The site on this target, a halobacterial output domain-containing protein from Halopiger, mixes acidic side chains with hydrophobic patches. A binder has to cover the nonpolar surface without burying carboxylates that have no partner. Here the binder is an antibody Fv, and all structures and effects come from computational prediction and assessment of the interface, not from measurement.

Target: MSYTHIESENDDIIDHTFDSKTPPSIGVIHVICALENINPMDFPDEVGFRLHDHIDPKALDSIVAHDTAGPIEVHFDIEDYHVSVTESNRIRVVPPGSG

Starting Fv: VH: EVQLVESGGGLVQPGGSLRLSCAASGYFYSNTFTHWVRQAPGKGLEWVARVNTYNGRPSYNQKFKGRFTLSVDNSKNTAYLQMNSLRAEDTAVYYCARTILAWWGQGTLVTVSS VL: DIQMTQSPSSLSASVGDRVTITCRSSQSVNQLQDFYFLHWYQQKPGKAPKLLIYTSSQLLSGVPSRFSGSGSGTDFTLTISSLQPEDFATYFCSQSDFDTGTFGQGTKVEIK

Co-folded model of the target and the binder:
């Protein structure tokens, strides 16, 4: 059976998987910095917010260290970005207006 | 959806000034930079400058530093490009763009001619 | 100042052809992790440029999968695997660092 792939997978601006040594909290910052052409060292000064204003970084980081039952996928918003993170450290970021 | 609208273009004599505006609307306001890119008739793209919409900090192509100044008014979701001491070679369509130049306006024509 | 040189400046091709456009930077393009700040745009006459590929290889949402980008350091490539009638346009690469940006001179892709 063939099906027409409706543009849902094309909604992401960045879809990147980090290795398990990169905490998801760091990965999310780096994806946003890649999108915005920002030096991560300047992130708060350039964007005016911190990750913890939107999600607990320790909780987010625990999903890749978590060794329990089935797959985990976390969705949350950072400002205008919709972000998802999986237990395999796959990070996807899409602007809210592209939905 | 995100929309960017440039305005303020027109005909000006050499040595004159113009202020271009880039008004943003829609659901996507968070990108940190508004860029200005110009294109002379029949020519390629030339990056002019960018301004961080959060903190107002600009970066300029050195070719234009001193003649062009960027500013922001976040209460209006608008960035401004003040162009002074205009020359004939500044004649171009001026585009504004946001988020790694993914969202572009339709452009505003600036003609510098006697 | 970083110079971006595209090759070729123009080309003629037929529908269905594989087209390759290269972009060479005079200095290594800025990177973060494995994201090279090298972008590809398409522009049709009378229209604003349209982003196709960002950070060297990331395909923008809604761009057909026949477009792909690759490269690292100073040498980058845009490939159109099977040229379509709507792909006849001018293509630009650009680089950015954390302050400034530069466009290549453009590559015009024409029918025939």
């Amino acid at each position: 059976m063939s099906y027409t792939h409706i543009e849902s997978e094309n909604d992401d601006i960045i879809d990147h998987t980090f290795d398990s040594k990169t905490p998801p909290s760091i990965g999310v910052i780096h994806v946003i910095c890649a999108l915005e052409n920002i030096n991560p060292m300047d992130f708060p000064d350039e964007v005016g917010f911190r990750l913890h204003d939107h999600i607990d970084p320790k909780a987010l980081d625990s999903i890749v260290a978590h060794d329990t039952a089935g797959p985990i996928e976390v969705h949350f918003d950072i400002e205008d970005y919709h972000v998802s993170v999986t237990e395999s450290n796959r990070i996807r970021v899409v602007p809210p207006g592209s939905g | 959806e995100v929309q960017l609208v440039e305005s303020g273009g027109g005909l000006v004599q050499p040595g004159g000034s113009l202020r271009l505006s880039c008004a943003a609307s829609g659901y996507f306001y968070s990108n940190t930079f508004t860029h200005w890119v110009r294109q002379a008739p029949g020519k390629g793209l030339e990056w002019v400058a960018r301004v961080n919409t959060y903190n107002g900090r600009p970066s300029y192509n050195q070719k234009f530093k001193g003649r062009f100044t960027l500013s922001v008014d976040n209460s209006k979701n608008t960035a401004y490009l003040q162009m002074n001491s205009l020359r004939a070679e500044d004649t171009a369509v001026y585009y504004c763009a946001r988020t790694i130049l993914a969202w572009w306006g339709q452009g505003t024509l600036v003609t510098v001619s006697s | 100042d970083i110079q971006m040189t595209q090759s070729p400046s123009s080309l003629s091709a037929s529908v269905g052809d594989r087209v390759t456009i290269t972009c060479r930077s005079s200095q290594s393009v800025n990177q973060l992790q494995d994201f090279y700040f090298l972008h590809w745009y398409q522009q049709k006459p009378g229209k604003a440029p349209k982003l196709l590929i960002y950070t060297s290889s990331q395909l923008l949402s809604g761009v057909p999968s026949r477009f792909s980008g690759s490269g690292s350091g100073t040498d980058f490539t845009l490939t159109i695997s099977s040229l379509q009638p709507e792909d006849f346009a001018t293509y630009f690469c650009s680089q950015s660092d954390f302050d400034t940006g530069t466009f290549g001179q453009g590559t015009k892709v024409e029918i025939k």

H: and L: mark heavy- and light-chain residues, numbered sequentially along each chain. Unprefixed residues belong to the target. Each variant is built on, and compared with, the best design so far, called the reference.

## Variant 1: H:T32→W

H:T32, in CDR-H1, hydrogen-bonds to E36 and rests against V47. If we introduce H:T32→W, we see tighter predicted binding, and this becomes the reference.

The indole contacts I32, E36, I38, F49, E79 and Y81, probably filling a largely hydrophobic patch that threonine is too small to cover. The Fv resettles, with H:E1 and H:V2 reaching the target's C-terminal tail, while the backbone hydrogen bond from H:S30 to D80 is lost.

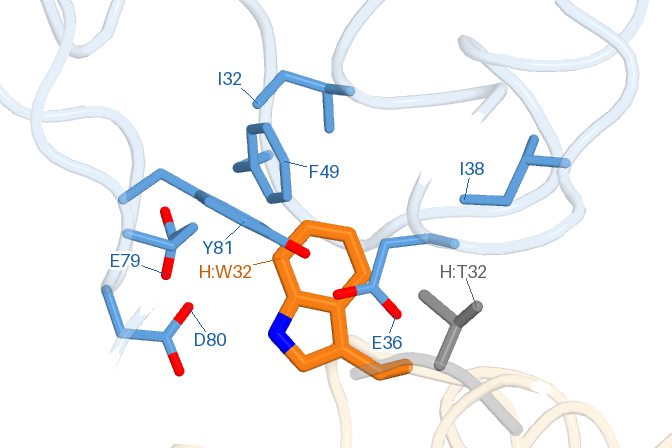
H:T32→W among I32, E36, I38, F49, E79 and Y81, with the old side chain gray, the new one orange and target residues blue. Here and below, any dashes link polar atoms that lie close in one sampled model; the description keeps to bonds found in a majority of the models.

## Variant 2: H:T99→R

H:T99, in CDR-H3, lies against L35 and E36 and hydrogen-bonds to N37 and the L35 backbone. Here H:T99→R keeps predicted binding about steady, so the reference stands.

Arginine forms a salt bridge with E36, hydrogen-bonds to Y81 and touches P95. The Fv moves, however, and H:E1 and H:V2 lose contacts with the tail. Gains and losses appear to cancel.

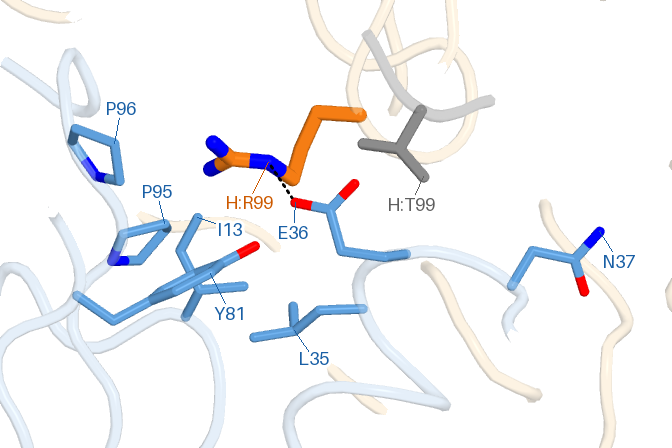
H:T99→R with L35, E36, N37, Y81 and P95.

## Variant 3: H16-facing L:F35→T

L:F35, in CDR-L1, covers H16, V31 and A34. Swapping in L:F35→T leaves the Fv a weaker predicted binder, and phenylalanine stays.

Threonine hydrogen-bonds to H16 but no longer reaches V31 or A34, and the binding orientation changes. A polar contact seems poor payment for the lost hydrophobic coverage.

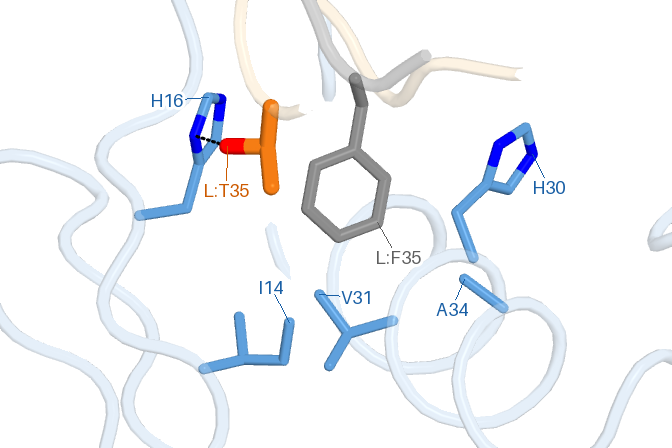
L:F35→T beside H16, V31 and A34.

## Variant 4: H:R98→A and L:F35→E

H:R98, in CDR-H3, forms salt bridges with E36 and D80 and hydrogen-bonds to Y81. L:F35 sits on H16, V31 and A34. The Fv bearing H:R98→A and L:F35→E is predicted to engage the target far less tightly than the reference does, and both are dropped.

No reliable binding arrangement emerges, so new contacts cannot be read. Removing a cation from an acidic patch and putting a carboxylate on nonpolar surface could each be costly.

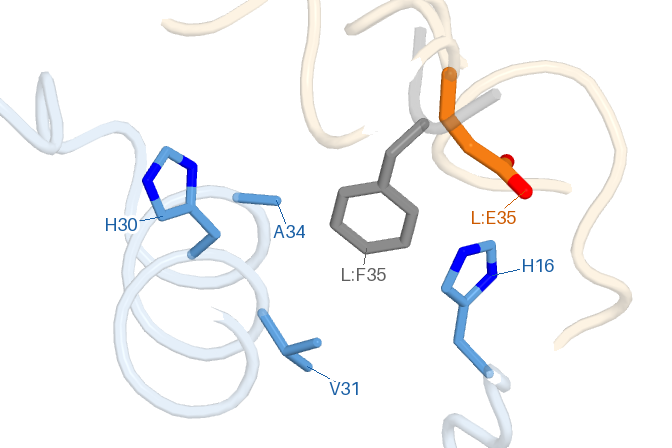
L:F35→E near H16, V31 and A34, with the variant laid onto the earlier design's pose.

## Variant 5: H:F33→Y

H:F33, in CDR-H1, rests on N37 and I38. With H:F33→Y introduced, we see tighter modelled binding, and the mutation joins the reference.

The ring keeps both contacts and its hydroxyl hydrogen-bonds to E46. The likely advantage is that a carboxylate gains a partner at no cost to the ring's packing, although H:W103 loses a hydrogen bond to S98.

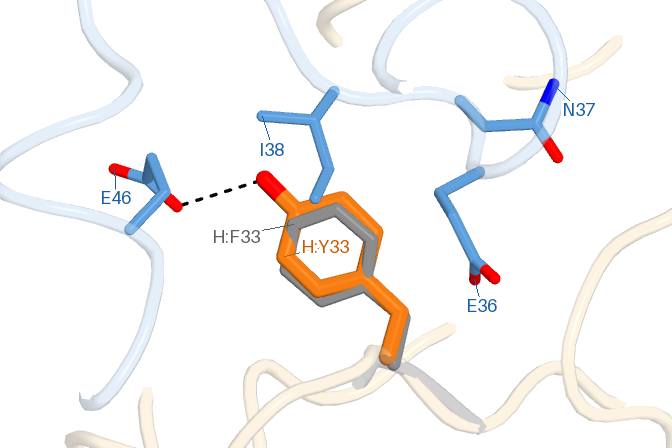
H:F33→Y with N37, I38 and E46.

## Variant 6: H:F28→N and L:G101→S

H:F28, in CDR-H1, only grazes E79, and L:G101, in CDR-L3, has no consistent target contact. Together, H:F28→N and L:G101→S raise predicted binding, and both are carried forward.

The asparagine still only grazes E79, the serine just brushes N37, and L:L60 loses contact with D12. These contacts do not explain the gain, and neither mutation can be credited alone.

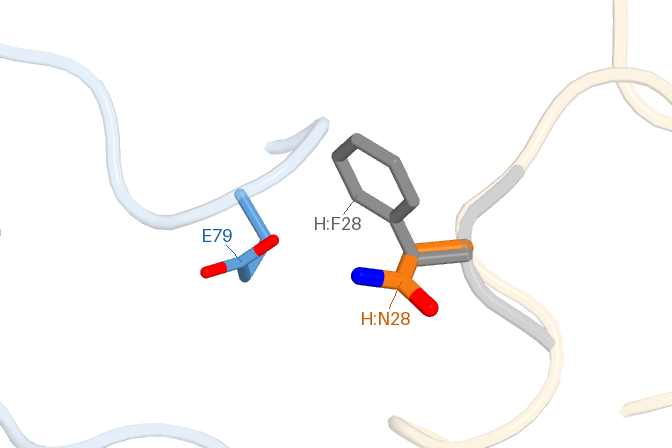
H:F28→N next to E79.

## Variant 7: L:Q58→T

L:Q58, in CDR-L2, makes marginal contact with D15 and H16. Swapping in L:Q58→T leaves the Fv about as good a binder in the prediction, so glutamine stays.

Threonine hydrogen-bonds to H16, and L:F35 picks up contact with V31 and A34. A hydrogen bond at this edge may do little more than replace one to water.

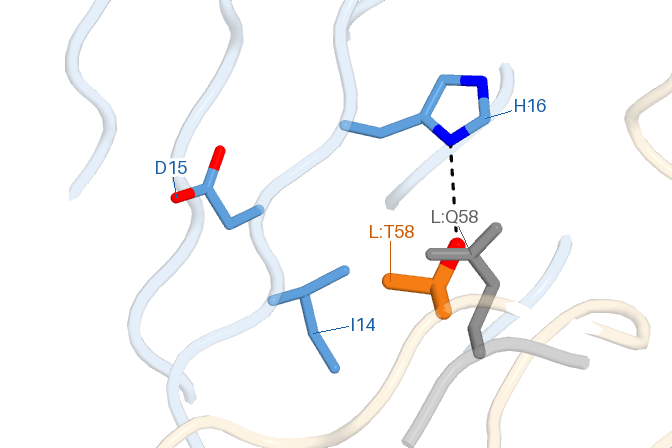
L:Q58→T near D15 and H16.

## Variant 8: H:R98→W

H:R98 lies along E36 and pairs with both E36 and D80. The Fv bearing H:R98→W is predicted to engage the target far less tightly than the reference does, and arginine is retained.

Tryptophan finds no stable contact. The Fv shifts, H:T99 loses its bond to the L35 backbone, H:L101 leaves L35 and H:W103 leaves Y81. A new salt bridge from H:R57 to E46 does not make up for this. The single mutation suggests that H:R98 both balances the carboxylates and holds CDR-H3 in place.

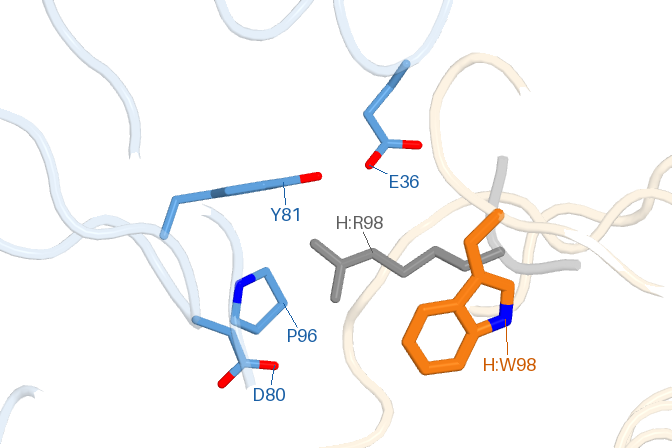
H:R98→W with E36, D80 and Y81.

## Variant 9: L:L32→K

L:L32, in CDR-L1, leans on H30. If we introduce L:L32→K, predicted binding is essentially steady, and the reference is unchanged.

Lysine lies against P40 instead, while L:Q33 and L:F35 take up contact with H30. The new charge forms no salt bridge, which may be why it brings no benefit even on an acidic target.

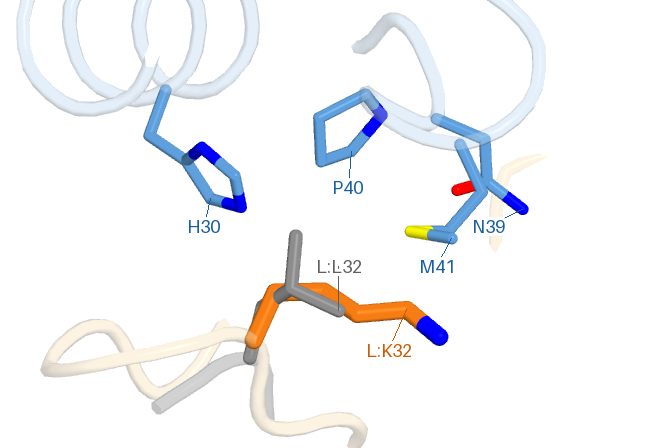
L:L32→K near H30 and P40.

## Variant 10: L:L32→I

The starting point is again L:L32 against H30. Here L:L32→I keeps modelled binding roughly level, and leucine stays.

Isoleucine also turns to P40, with L:Q33 covering H30. Since charged and branched nonpolar replacements fare alike, this position appears tolerant.

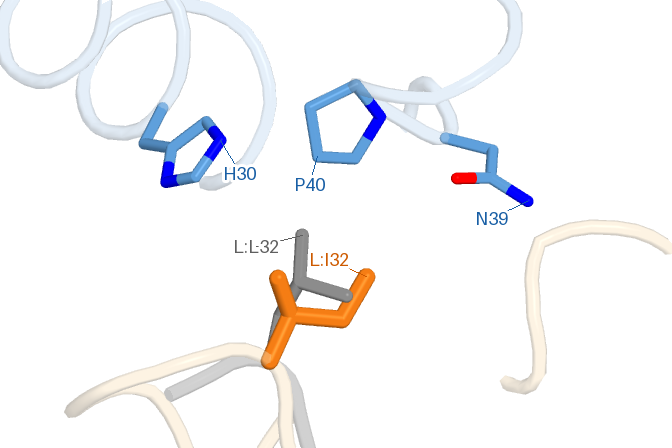
L:L32→I near H30 and P40.

## Variant 11: H:R98→N and H:T99→S

H:R98 bridges E36 and D80, while H:T99 touches L35 and E36 and hydrogen-bonds to the L35 backbone. Swapping in H:R98→N and H:T99→S leaves the Fv a much weaker predicted binder, and neither is kept.

Asparagine has no lasting contact, serine merely skims E46, and the repositioned Fv loses contacts with the tail. The missing salt bridges are a plausible cause, given variant 8, but the serine may contribute.

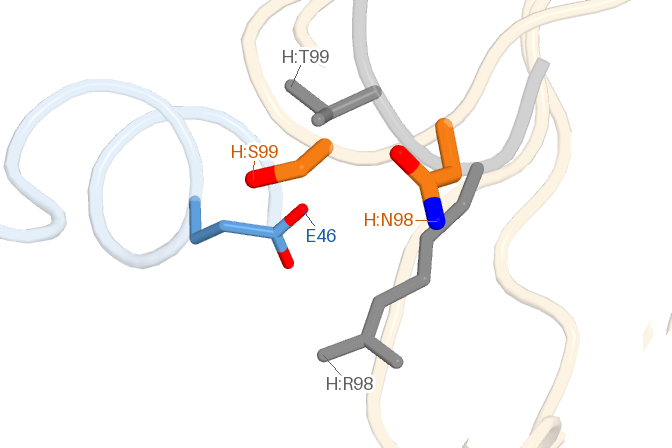
H:R98→N and H:T99→S with E46, the old binder laid onto the new pose.

## Variant 12: H:R98→K and L:S96→A

H:R98 pairs with E36 and D80, and L:S96, in CDR-L3, hydrogen-bonds to N37. The Fv bearing H:R98→K and L:S96→A is expected to engage the target less tightly than the reference does, so it is set aside.

Lysine keeps the bridge to E36 but not to D80, and alanine cannot keep the bond to N37. The Fv moves, gaining CDR-H1 hydrogen bonds to E79 and D80 and losing those from H:V2 to the tail. The drop is milder than with neutral residues at H:98, which suggests that charge helps, though the two mutations cannot be separated.

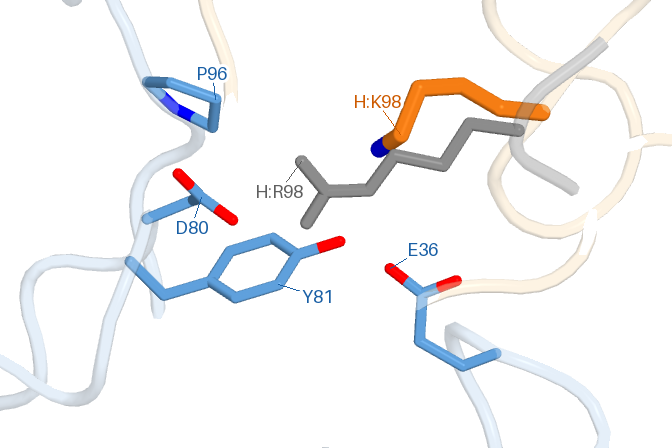
H:R98→K with E36 and D80.

## Variant 13: H:A102→R

H:A102, in CDR-H3, makes no regular contact with the target. With H:A102→R introduced, we see looser predicted binding, and alanine stays.

Arginine reaches D12 and forms a salt bridge, so the contacts alone do not account for the loss. Possibly this pairing fails to repay the cost of desolvating and ordering a long side chain.

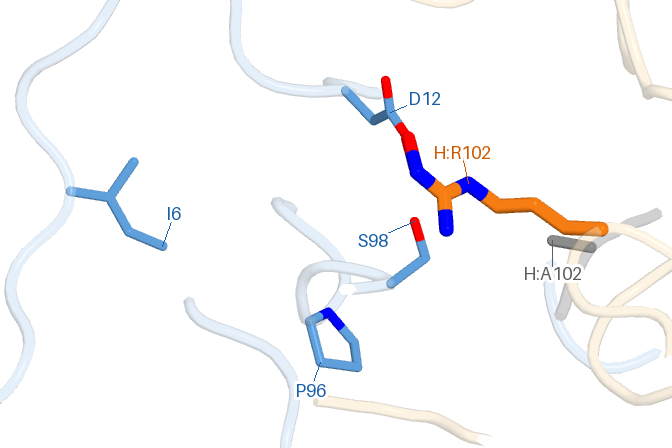
H:A102→R near I6, D12, P96 and S98.

## Variant 14: L:F98→Y

L:F98, in CDR-L3, lies across I38, N39 and P40. Here L:F98→Y keeps computed binding about steady and is not adopted.

Tyrosine makes the same contacts. Unlike at H:33, the added hydroxyl finds no hydrogen-bond partner on the target, which probably explains the lack of gain.

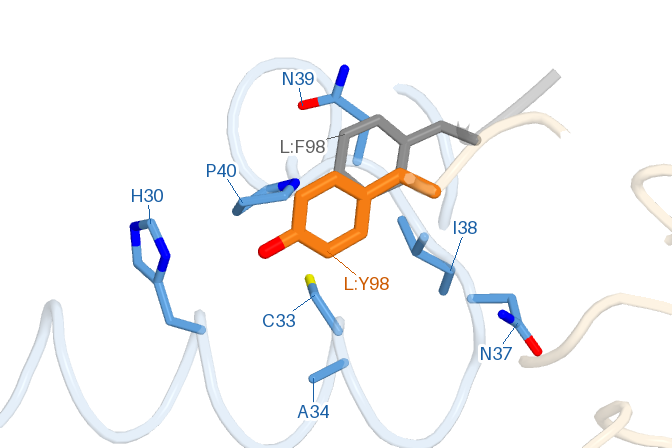
L:F98→Y against I38, N39 and P40.

## Variant 15: H:T99→Y and L:S61→H

H:T99 touches L35 and E36 and bonds to the L35 backbone. L:S61, in CDR-L2, hydrogen-bonds to the D11 backbone. Swapping in H:T99→Y and L:S61→H leaves the Fv a weaker predicted binder, and the reference stands.

Tyrosine only brushes N37, while histidine bonds to the N10 backbone and touches I13. Arginine at H:99 replaced threonine's contacts with its own and tyrosine does not, which may explain the loss, but the histidine's share is unknown.

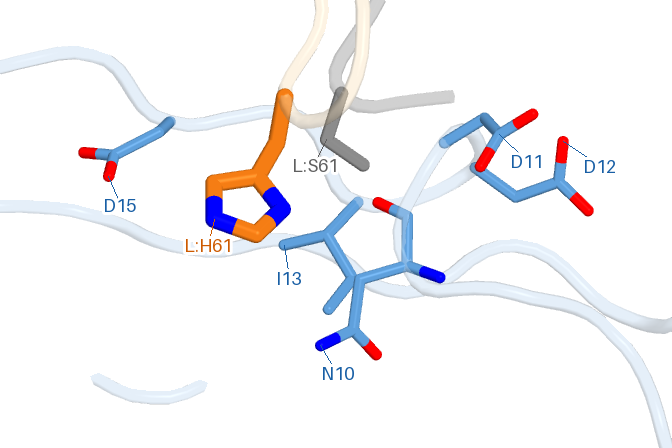
L:S61→H with N10, D11 and I13.

## Variant 16: H:Y27→F and H:N52→H

H:Y27, in CDR-H1, grazes D80. H:N52, in CDR-H2, hydrogen-bonds to both the side chain and backbone of E46. The Fv bearing H:Y27→F and H:N52→H is predicted to engage the target far less tightly than the reference does, and both are discarded.

Phenylalanine still grazes D80, and histidine keeps only the backbone bond. The Fv shifts, adding CDR-H1 contacts with E79 and D80 but losing the hydrogen bonds from H:V2 to the tail. A weakened hold on E46 is one possible cause, though neither mutation is tested alone.

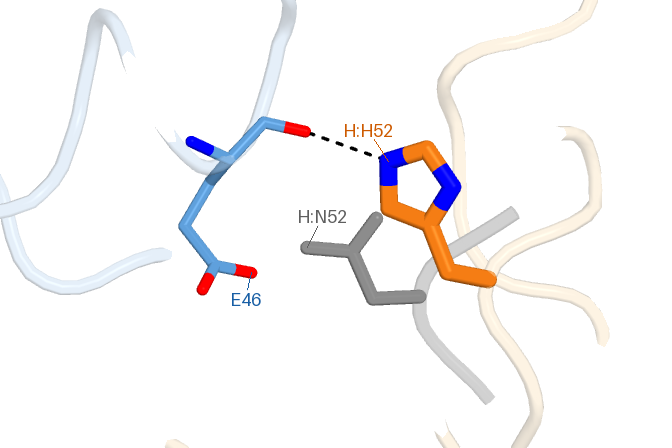
H:N52→H beside E46.

## The resulting design

The best design is variant 6, carrying H:F28→N, H:T32→W, H:F33→Y and L:G101→S. Its predicted binding is far better than that of the starting Fv, and its interface is modelled with confidence.

Final Fv: VH: EVQLVESGGGLVQPGGSLRLSCAASGYNYSNWYTHWVRQAPGKGLEWVARVNTYNGRPSYNQKFKGRFTLSVDNSKNTAYLQMNSLRAEDTAVYYCARTILAWWGQGTLVTVSS VL: DIQMTQSPSSLSASVGDRVTITCRSSQSVNQLQDFYFLHWYQQKPGKAPKLLIYTSSQLLSGVPSRFSGSGSGTDFTLTISSLQPEDFATYFCSQSDFDTSTFGQGTKVEIK

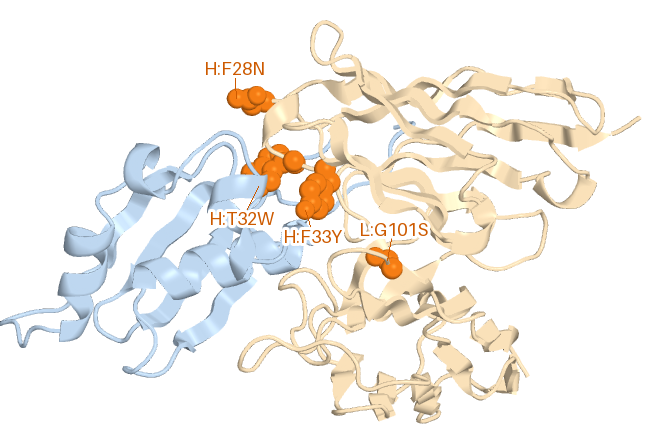
The whole final complex, with the target pale blue, the binder pale orange and the side chains that differ from the start as orange spheres.

## What the target wants

The predictions favor a large aromatic at H:32 on the patch around I32, I38, F49 and Y81, and arginine at H:98 between E36 and D80. They favor tyrosine at H:33 bonding to E46, with H:N52 retained alongside it, and phenylalanine over threonine at L:35, near H16. H:T99 against L35 and E36, L:S96 at N37, an aromatic at L:98 over I38 to P40, and heavy-chain contacts with the C-terminal tail round out the interface. L:32 and L:58 tolerate the replacements tried.

The changes to avoid are replacing H:R98 and trading hydrophobic coverage for a lone hydrogen bond. Adding positive charge simply because the target is acidic is also unpromising, as it brings no predicted gain at H:99 or L:32 and a loss at H:102.